The target is a ribonuclease HI family protein from Archaea.

Target sequence: MLKISTDGASRGNPGAAACSYIIKDENGTLIESYVEFLGETTNNVAEYTAIIRALTKAHLYSDPYLTIYSDSQLAIRQITGLYKIHKPHLQNLYTEVKKLSAQYQHVSWEHVPRTNPDIALCDRLCNEELDRHRI

Starting minibinder sequence: SAYVTGRLRLESFFASAASDAAERAILERYRRELNELEGESAEVIDRLFIGLYKELRRAREERRAREQQ

A model of the two together, with the target as the first chain:
């Protein structure tokens, strides 16, 4: 099983944005970290993009079981069907998340607080990436 | 570099597997493979770690299966 923490950050909403994930094994060993500058977008798009990038990459590891951690209550509740999605651009991202998730035997979705150490690492990676683009 | 970062990634795997001889044998083989990849792209280094994870997962599954017999 892979344990994956994701984060999206923006400076403004919309504003300069980045997404990040980290992949750990079930023993907590860090396998991979990732960050990507997204240009101008919203925080919610950045959060969804982090999840999409993580689901895409994790498929290469050939593990049928994932747990995805996010501090975005909105994204987690939308993905798990507790919230309706009204905005067309978020509906498109949601559809992509569901398509990618179908490649796995099971994906668990967990909302965690911003103080979670792995989320905090993702947030730090996002901020470092945004700082590099502040020209 | 991807190679320098890759060496740090590998050492964290060794720390996690310190007490398991089968996992350490896998990690020693991957250390030798990584040593030959200095100057290679991030993509090449990344494929090494994907392969490493798959081998470690298989070794852990095999160990659990034996322990249940």
């Amino acid at each position: 099983m892979l344990k994956i923490s994701t984060d999206g950050a923006s400076r403004g909403n919309p504003g300069a944005a980045a997404c990040s994930y980290i992949i750990k094994d079930e023993n907590g060993t860090l396998i991979e970290s990732y960050v990507e500058f997204l240009g101008e977008t919203t925080n919610n798009v950045a959060e969804y993009t982090a999840i999409i990038r993580a689901l895409t990459k994790a498929h290469l590891y050939s593990d049928p079981y994932l747990t995805i951690y996010s501090d975005s209550q909105l994204a987690i509740r939308q993905i798990t069907g507790l919230y309706k999605i009204h905005k067309p651009h978020l509906q498109n991202l949601y559809t992509e998340v569901k398509k990618l998730s179908a490649q796995y035997q099971h994906v668990s979705w967990e909302h965690v607080p911003r103080t979670n150490p792995d989320i905090a690492l993702c947030d730090r990676l996002c901020n470092e990436e945004l700082d590099r683009h502040r020209i | 570099s991807a190679y320098v970062t890759g060496r740090l990634r590998l050492e964290s795997f060794f720390a996690s597997a310190a007490s398991d001889a089968a996992e350490r044998a896998i990690l020693e083989r991957y250390r030798r493979e990584l040593n030959e990849l200095e100057g290679e792209s991030a993509e090449v280094i990344d494929r090494l770690f994907i392969g490493l994870y798959k081998e470690l997962r298989r070794a852990r599954e095999e160990r659990r299966a034996r322990e249940q017999q």

Every structure and every change in binding described here is a prediction, not a measurement.

We begin with K54T, in the binder's third helix, where the lysine rests against the target's Y61. Predicted binding is sharply reduced, and the variant has no reliable placement on the target. Threonine is short, branched and less comfortable in a helix, so it probably cannot replace lysine's long reach along the tyrosine ring.

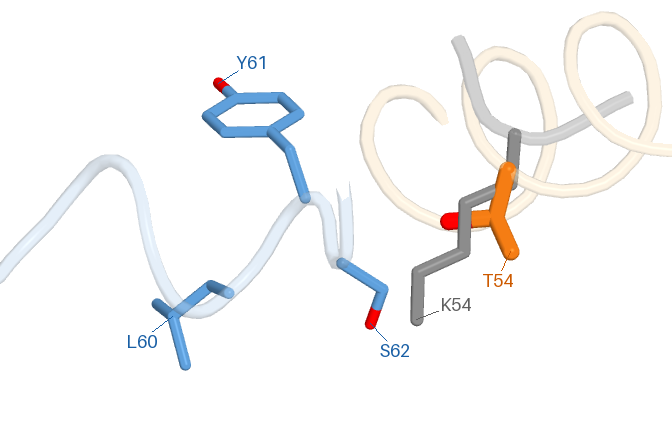
K54T beside the target's L60, Y61 and S62, with the old side chain in gray, the new one in orange and target residues in blue. Throughout, dashed lines are the polar contacts of just the one model drawn; some don't hold up in repeat predictions, and the text doesn't count them.

Now to the first helix and F13K. The phenylalanine lies across the target's T29 and I31. This variant underperforms badly in silico. The lysine only grazes T29, and the binder's S16 stops packing against that threonine. A flexible, charged chain seems a poor substitute for a ring that fits this partly nonpolar surface.

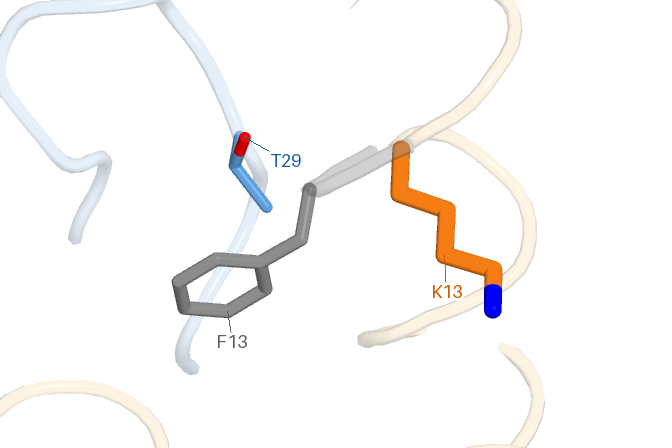
F13K near the target's T29, with the old binder overlaid on the new pose.

Y53L replaces a third-helix tyrosine that nestles against the target's L2, I31, Y61 and D63, and hydrogen-bonds to D63. The calculation strongly disfavors it, and no dependable pose emerges. Leucine is hydrophobic too, but it lacks both the broad ring and the hydroxyl, and either loss could matter.

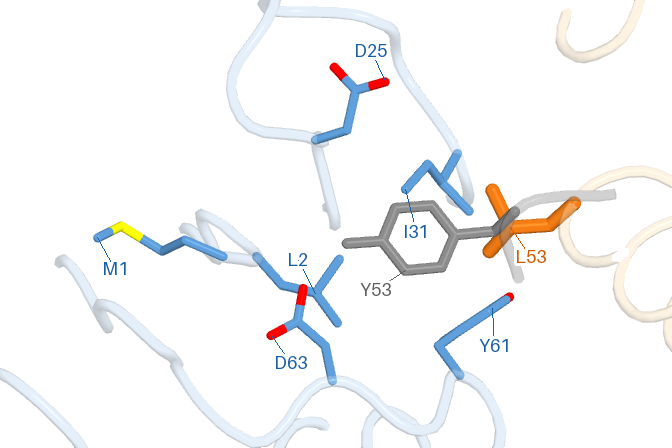
Y53L among the target's L2, I31, Y61 and D63.

With F13L we return to the binder's ring over the target's T29 and I31. The swap is computed to be highly unfavorable, leaving the binder's position uncertain. Nonpolar character alone is apparently not enough here, which points to phenylalanine's particular size and shape.

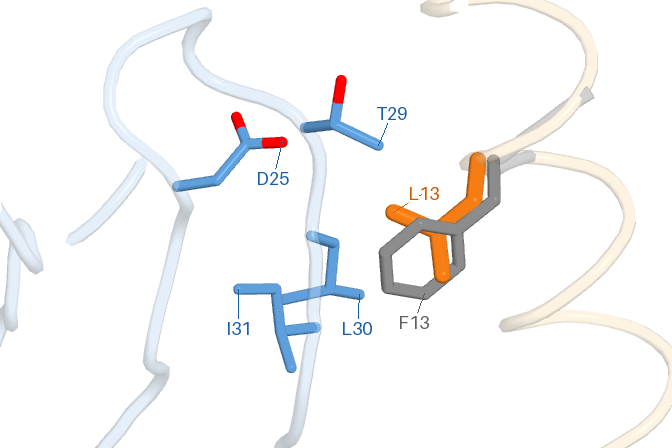
F13L near the target's T29, L30 and I31.

K54Y puts a ring where the binder's lysine leans on the target's Y61. It is predicted to impair binding severely, again without a trustworthy pose. Since a small replacement and a bulky one both fare poorly, the site may depend on lysine's slender, flexible chain or its charged tip.

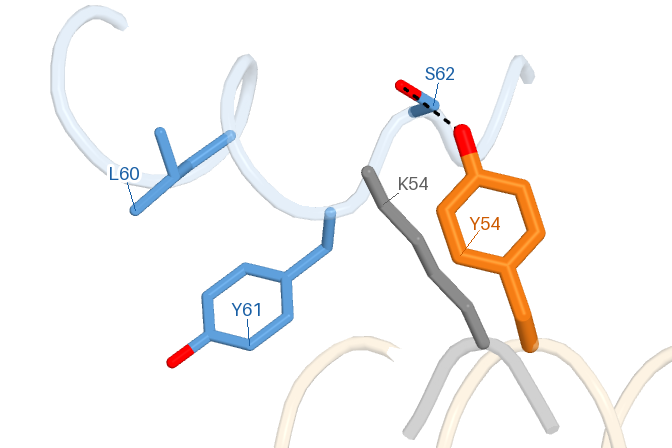
K54Y beside the target's L60, Y61 and S62.

Farther along the third helix, R64W replaces an arginine that forms a salt bridge with the target's E26. Predicted binding falls steeply. The tryptophan finds no lasting contact with the target. Losing a positive charge near an acidic loop is a plausible cause, as is leaving a large nonpolar ring without a partner.

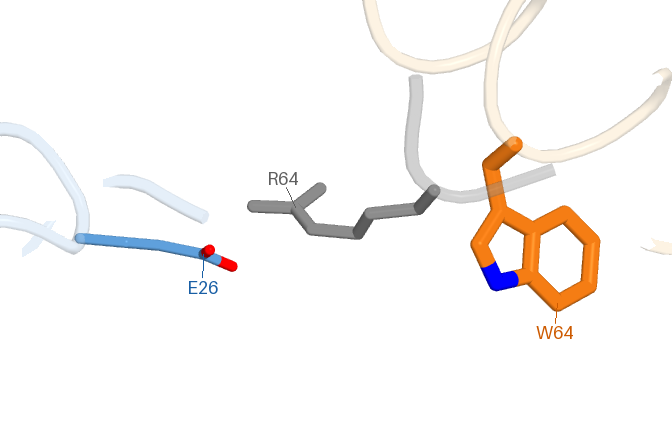
R64W near the target's E26.

S12M lengthens a first-helix serine that just brushes the target's T29 and L30. Predicted binding is essentially unchanged. Methionine makes the same glancing contact, while the binder's S16 loses its packing against T29. The extra length seems to find nothing to fill, and we stay with the starting design.

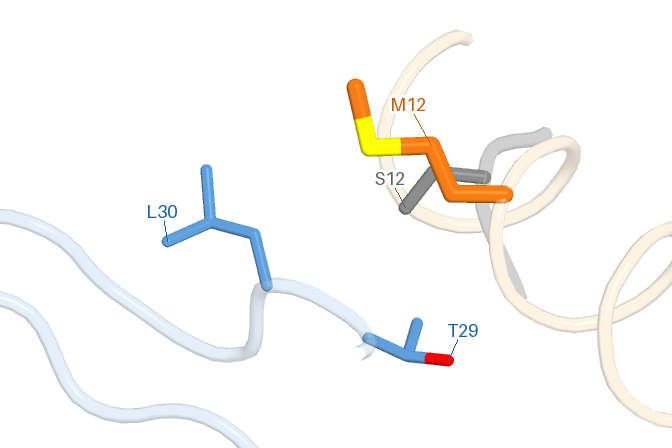
S12M beside the target's T29 and L30.

In the second helix, Y30A trims a binder tyrosine that has no regular contact with the target. This variant outperforms the starting design in silico. Alanine does not engage the target either, but the binder's K54 gains a hydrogen bond to the backbone of the target's L60. The effect is presumably indirect, perhaps a small adjustment in how the helices sit together. Y30A is carried forward in the best design so far.

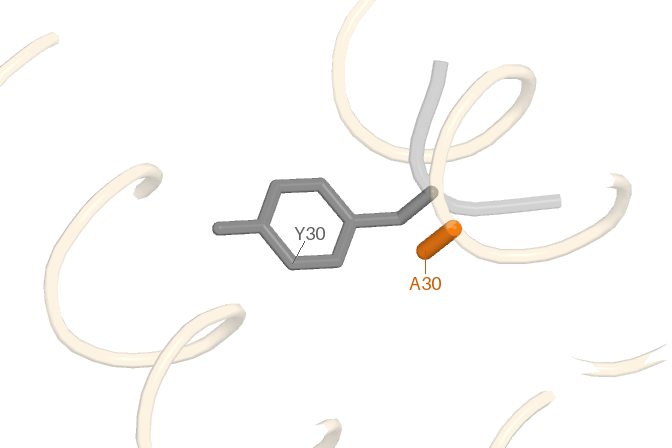
Y30A, with no target residue close enough to draw.

T5L changes a first-helix threonine that also makes no consistent target contact. The calculation is indifferent to it. Leucine likewise stays out of the interface, so its added nonpolar surface probably has nothing to work on, and we keep the threonine.

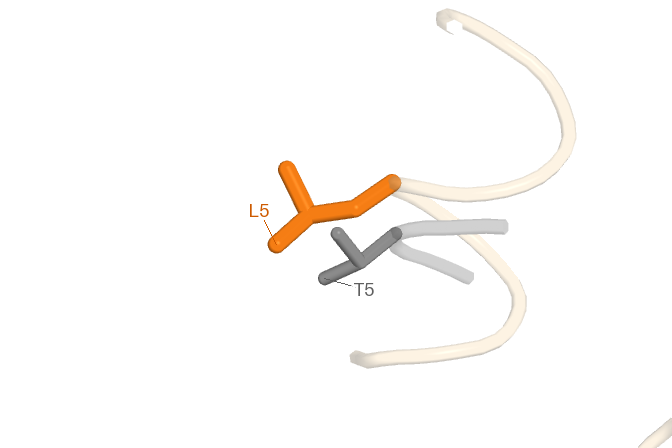
T5L, with no target residue within drawing range.

E38R reverses a charge in a binder loop, where the glutamate has no stable partner on the target. Predicted binding is improved. The arginine has no such partner either, so direct contacts do not explain the gain, though longer-range electrostatics might contribute. The best design so far now carries Y30A and E38R.

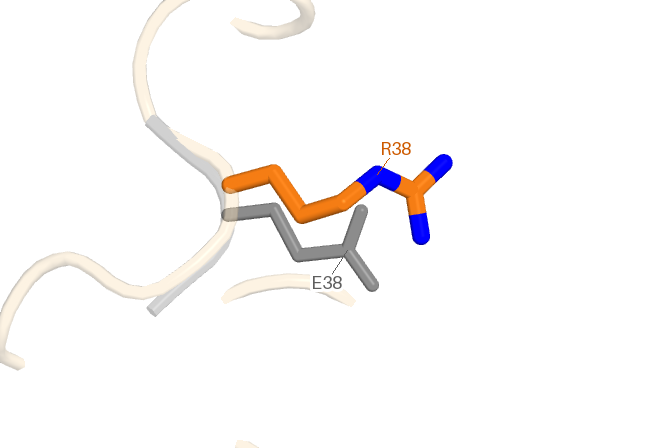
E38R, with no target residue near enough to show.

Early in the third helix, A42R replaces an alanine that does not engage the target. The swap is computed to be favorable. Arginine forms a salt bridge with the target's E32 and a hydrogen bond to the backbone of the target's S33, while the binder's D46 now packs against the target's K57. The arginine also comes near that positively charged lysine, but the new attractions apparently outweigh the repulsion. It may also ease the closeness of two acids, the binder's D46 and the target's E32. A42R joins the two earlier swaps.

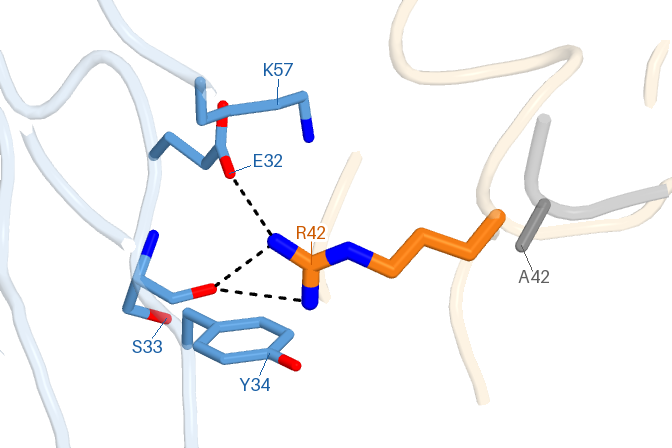
A42R with the target's E32, S33, Y34 and K57.

E11S shortens a first-helix glutamate with no sustained target contact. Against the best design so far, it underperforms by a wide margin in silico. The serine makes no lasting contact either, yet the whole pose shifts. The binder's R9 loses its hold on the target's I31 backbone and E32, and the binder's S16 loses its hydrogen bond to the target's T29. New contacts from the binder's F49, R57 and R64 evidently do not compensate. The glutamate may help keep the first helix in place, though that is an inference.

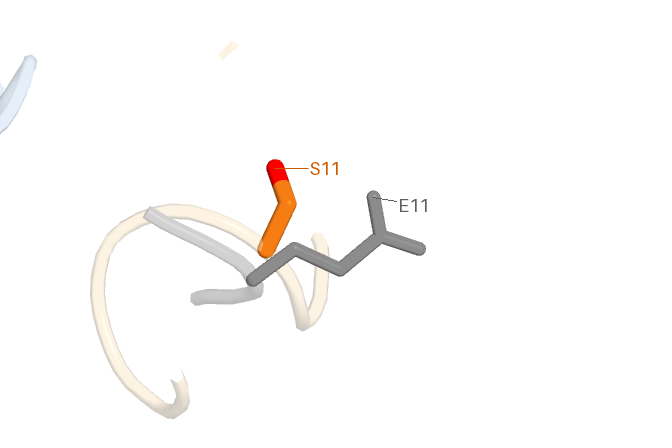
E11S, with no target residue close enough to draw.

R57Q alters a third-helix arginine that hydrogen-bonds to the backbone of the target's S62, and both packs and pairs its charge with the target's D63. Predicted binding stays about level. Glutamine only skims the target's M1 and D63, so the arginine's interactions seem worth less than they look, perhaps because water competes for them. The arginine stays.

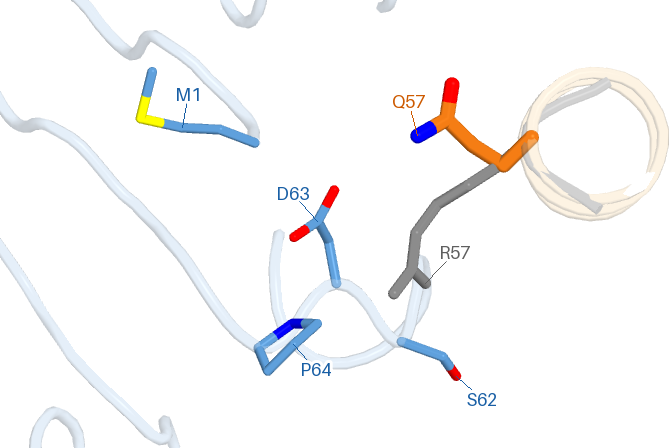
R57Q near the target's M1, S62, D63 and P64.

F14R replaces a first-helix phenylalanine that has no persistent contact with the target. The calculation disfavors this swap. Arginine gains no partner on the target, and the binder's R57 stops packing against the target's D63. That loss is an unconvincing explanation given R57Q, so the ring may instead support the binder's own fold.

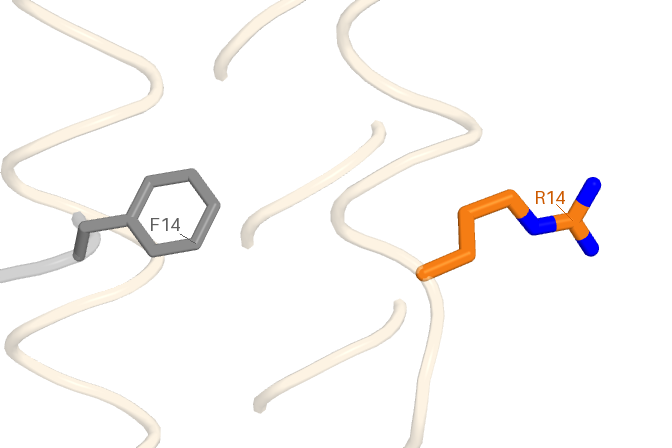
F14R, with the old binder overlaid on the new pose and no target residue in range.

E33R reverses the charge of a second-helix glutamate that lies outside the interface. There is no appreciable change in predicted binding. The arginine remains outside it too, and is not kept. Set beside E38R, this suggests that added positive charge does not help just anywhere.

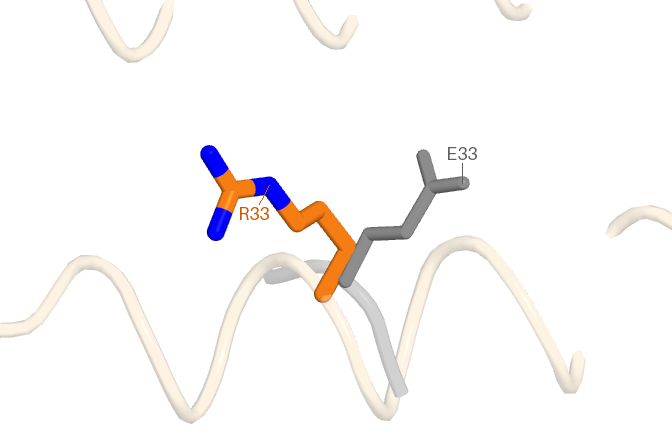
E33R, with no target residue near enough to show.

R42E revisits the binder arginine that pairs with the target's E32, bonds to the S33 backbone and sits near the target's K57. It is predicted to impair binding. Glutamate holds no steady contact, even with that lysine nearby. The binder's R9 and D46 lose packing against the target's E32 and K57 respectively, although the binder's S16 regains some against T29. Arginine's advantage over both alanine and glutamate suggests that this spot suits a long, positive hydrogen-bond donor.

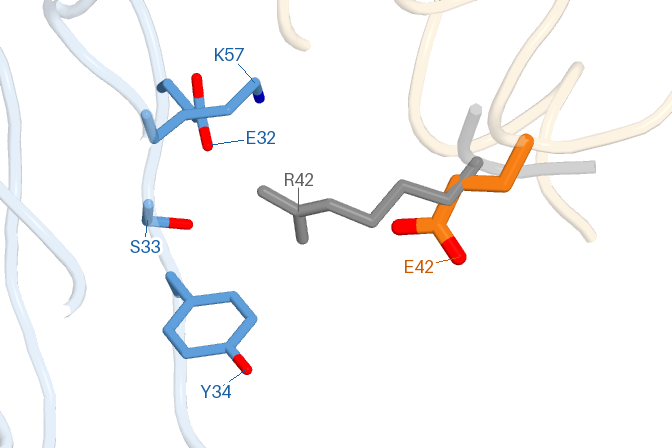
R42E with the target's E32, S33, Y34 and K57.

I50T changes a third-helix isoleucine that presses against the target's L60 and Y61. The swap is computed to be very unfavorable. Threonine still touches both residues, but the binder's K54 loses its backbone hydrogen bond, and R9 and S12 in the first helix lose packing. A salt bridge from the binder's R64 to the target's E26 returns without rescuing it. A smaller side chain with a hydroxyl probably covers this nonpolar patch poorly.

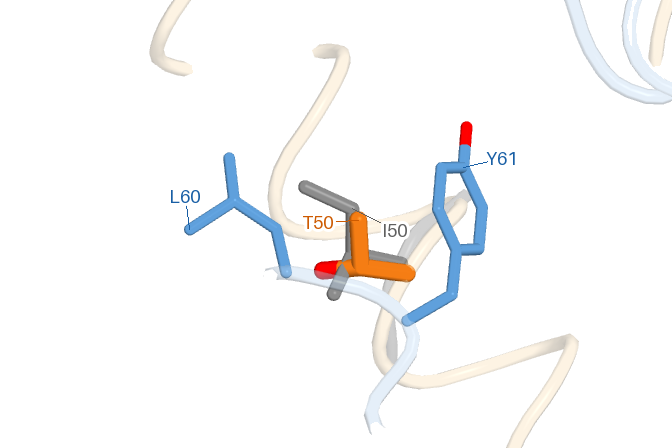
I50T against the target's L60 and Y61.

R9H replaces a first-helix arginine that runs along the target's L30, I31 and E32 and hydrogen-bonds to the I31 backbone. Predicted binding is greatly reduced. Histidine keeps the hydrogen bond and touches L30 and E32, but no longer packs on I31. The binder's S12 loses its packing and backbone hydrogen bond with the target's L30, while the binder's Y53 picks up contact with the target's D25. Arginine's length, and perhaps its charge near E32, seem to matter beyond the hydrogen bond.

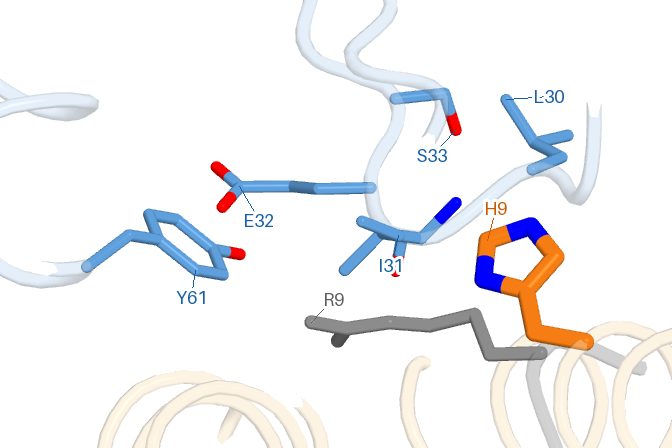
R9H along the target's L30, I31, E32 and S33.

F13W enlarges the binder's ring that lies on the target's T29 and I31. The calculation comes down heavily against it. Tryptophan keeps both contacts and adds a hydrogen bond to the backbone of the target's L30, but the binder's R9, S12 and D46 all lose packing. The larger ring probably pushes its neighbors out of position. With lysine and leucine also disfavored, this looks like a close fit for phenylalanine.

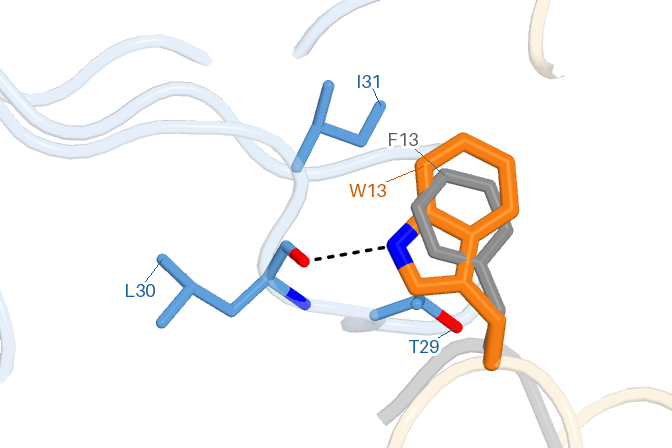
F13W over the target's T29, L30 and I31.

The best design overall carries Y30A, E38R and A42R. It far outperforms the starting design in silico, and its interface is modelled with confidence.

Final minibinder sequence: SAYVTGRLRLESFFASAASDAAERAILERARRELNELRGESREVIDRLFIGLYKELRRAREERRAREQQ

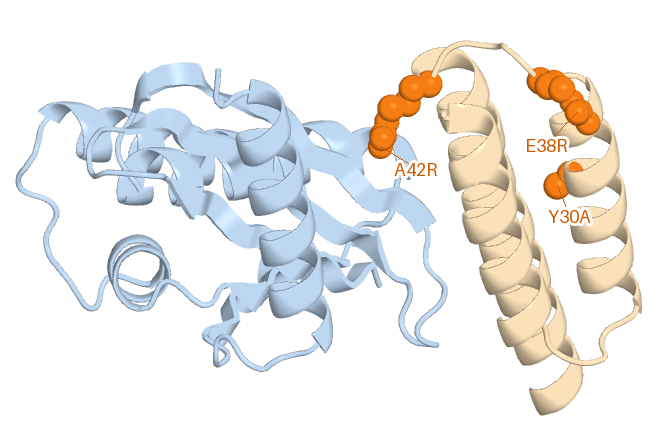
The whole final complex, with the target in pale blue, the binder in pale orange and the side chains that differ from the start as orange spheres.

So what does this target want from a binder? Along its T29 to E32 stretch, the predictions favor a first helix with a long arginine at position 9 and a snug phenylalanine at 13, with serines at 12 and 16 making hydrogen bonds alongside. Over the target's L2, I31, L60 and Y61, they favor a third helix with nonpolar isoleucine at 50, tyrosine at 53 reaching the target's D63, and slender lysine at 54.

Around that center, the predictions favor arginine at binder position 42, facing the target's E32, and prefer arginine to tryptophan at 64. The binder's D46 and R60 form salt bridges with the target's K57 and D25 but were never varied, while binder position 57 tolerates glutamine. Away from the interface, alanine at 30 and arginine at 38 are favored for reasons that remain uncertain.

The predictions argue against resizing the closely fitted side chains, putting polar groups at binder positions 13 or 50, or placing an acid at 42. They also warn against treating the binder's E11 and F14 as expendable just because they make no steady contact with the target.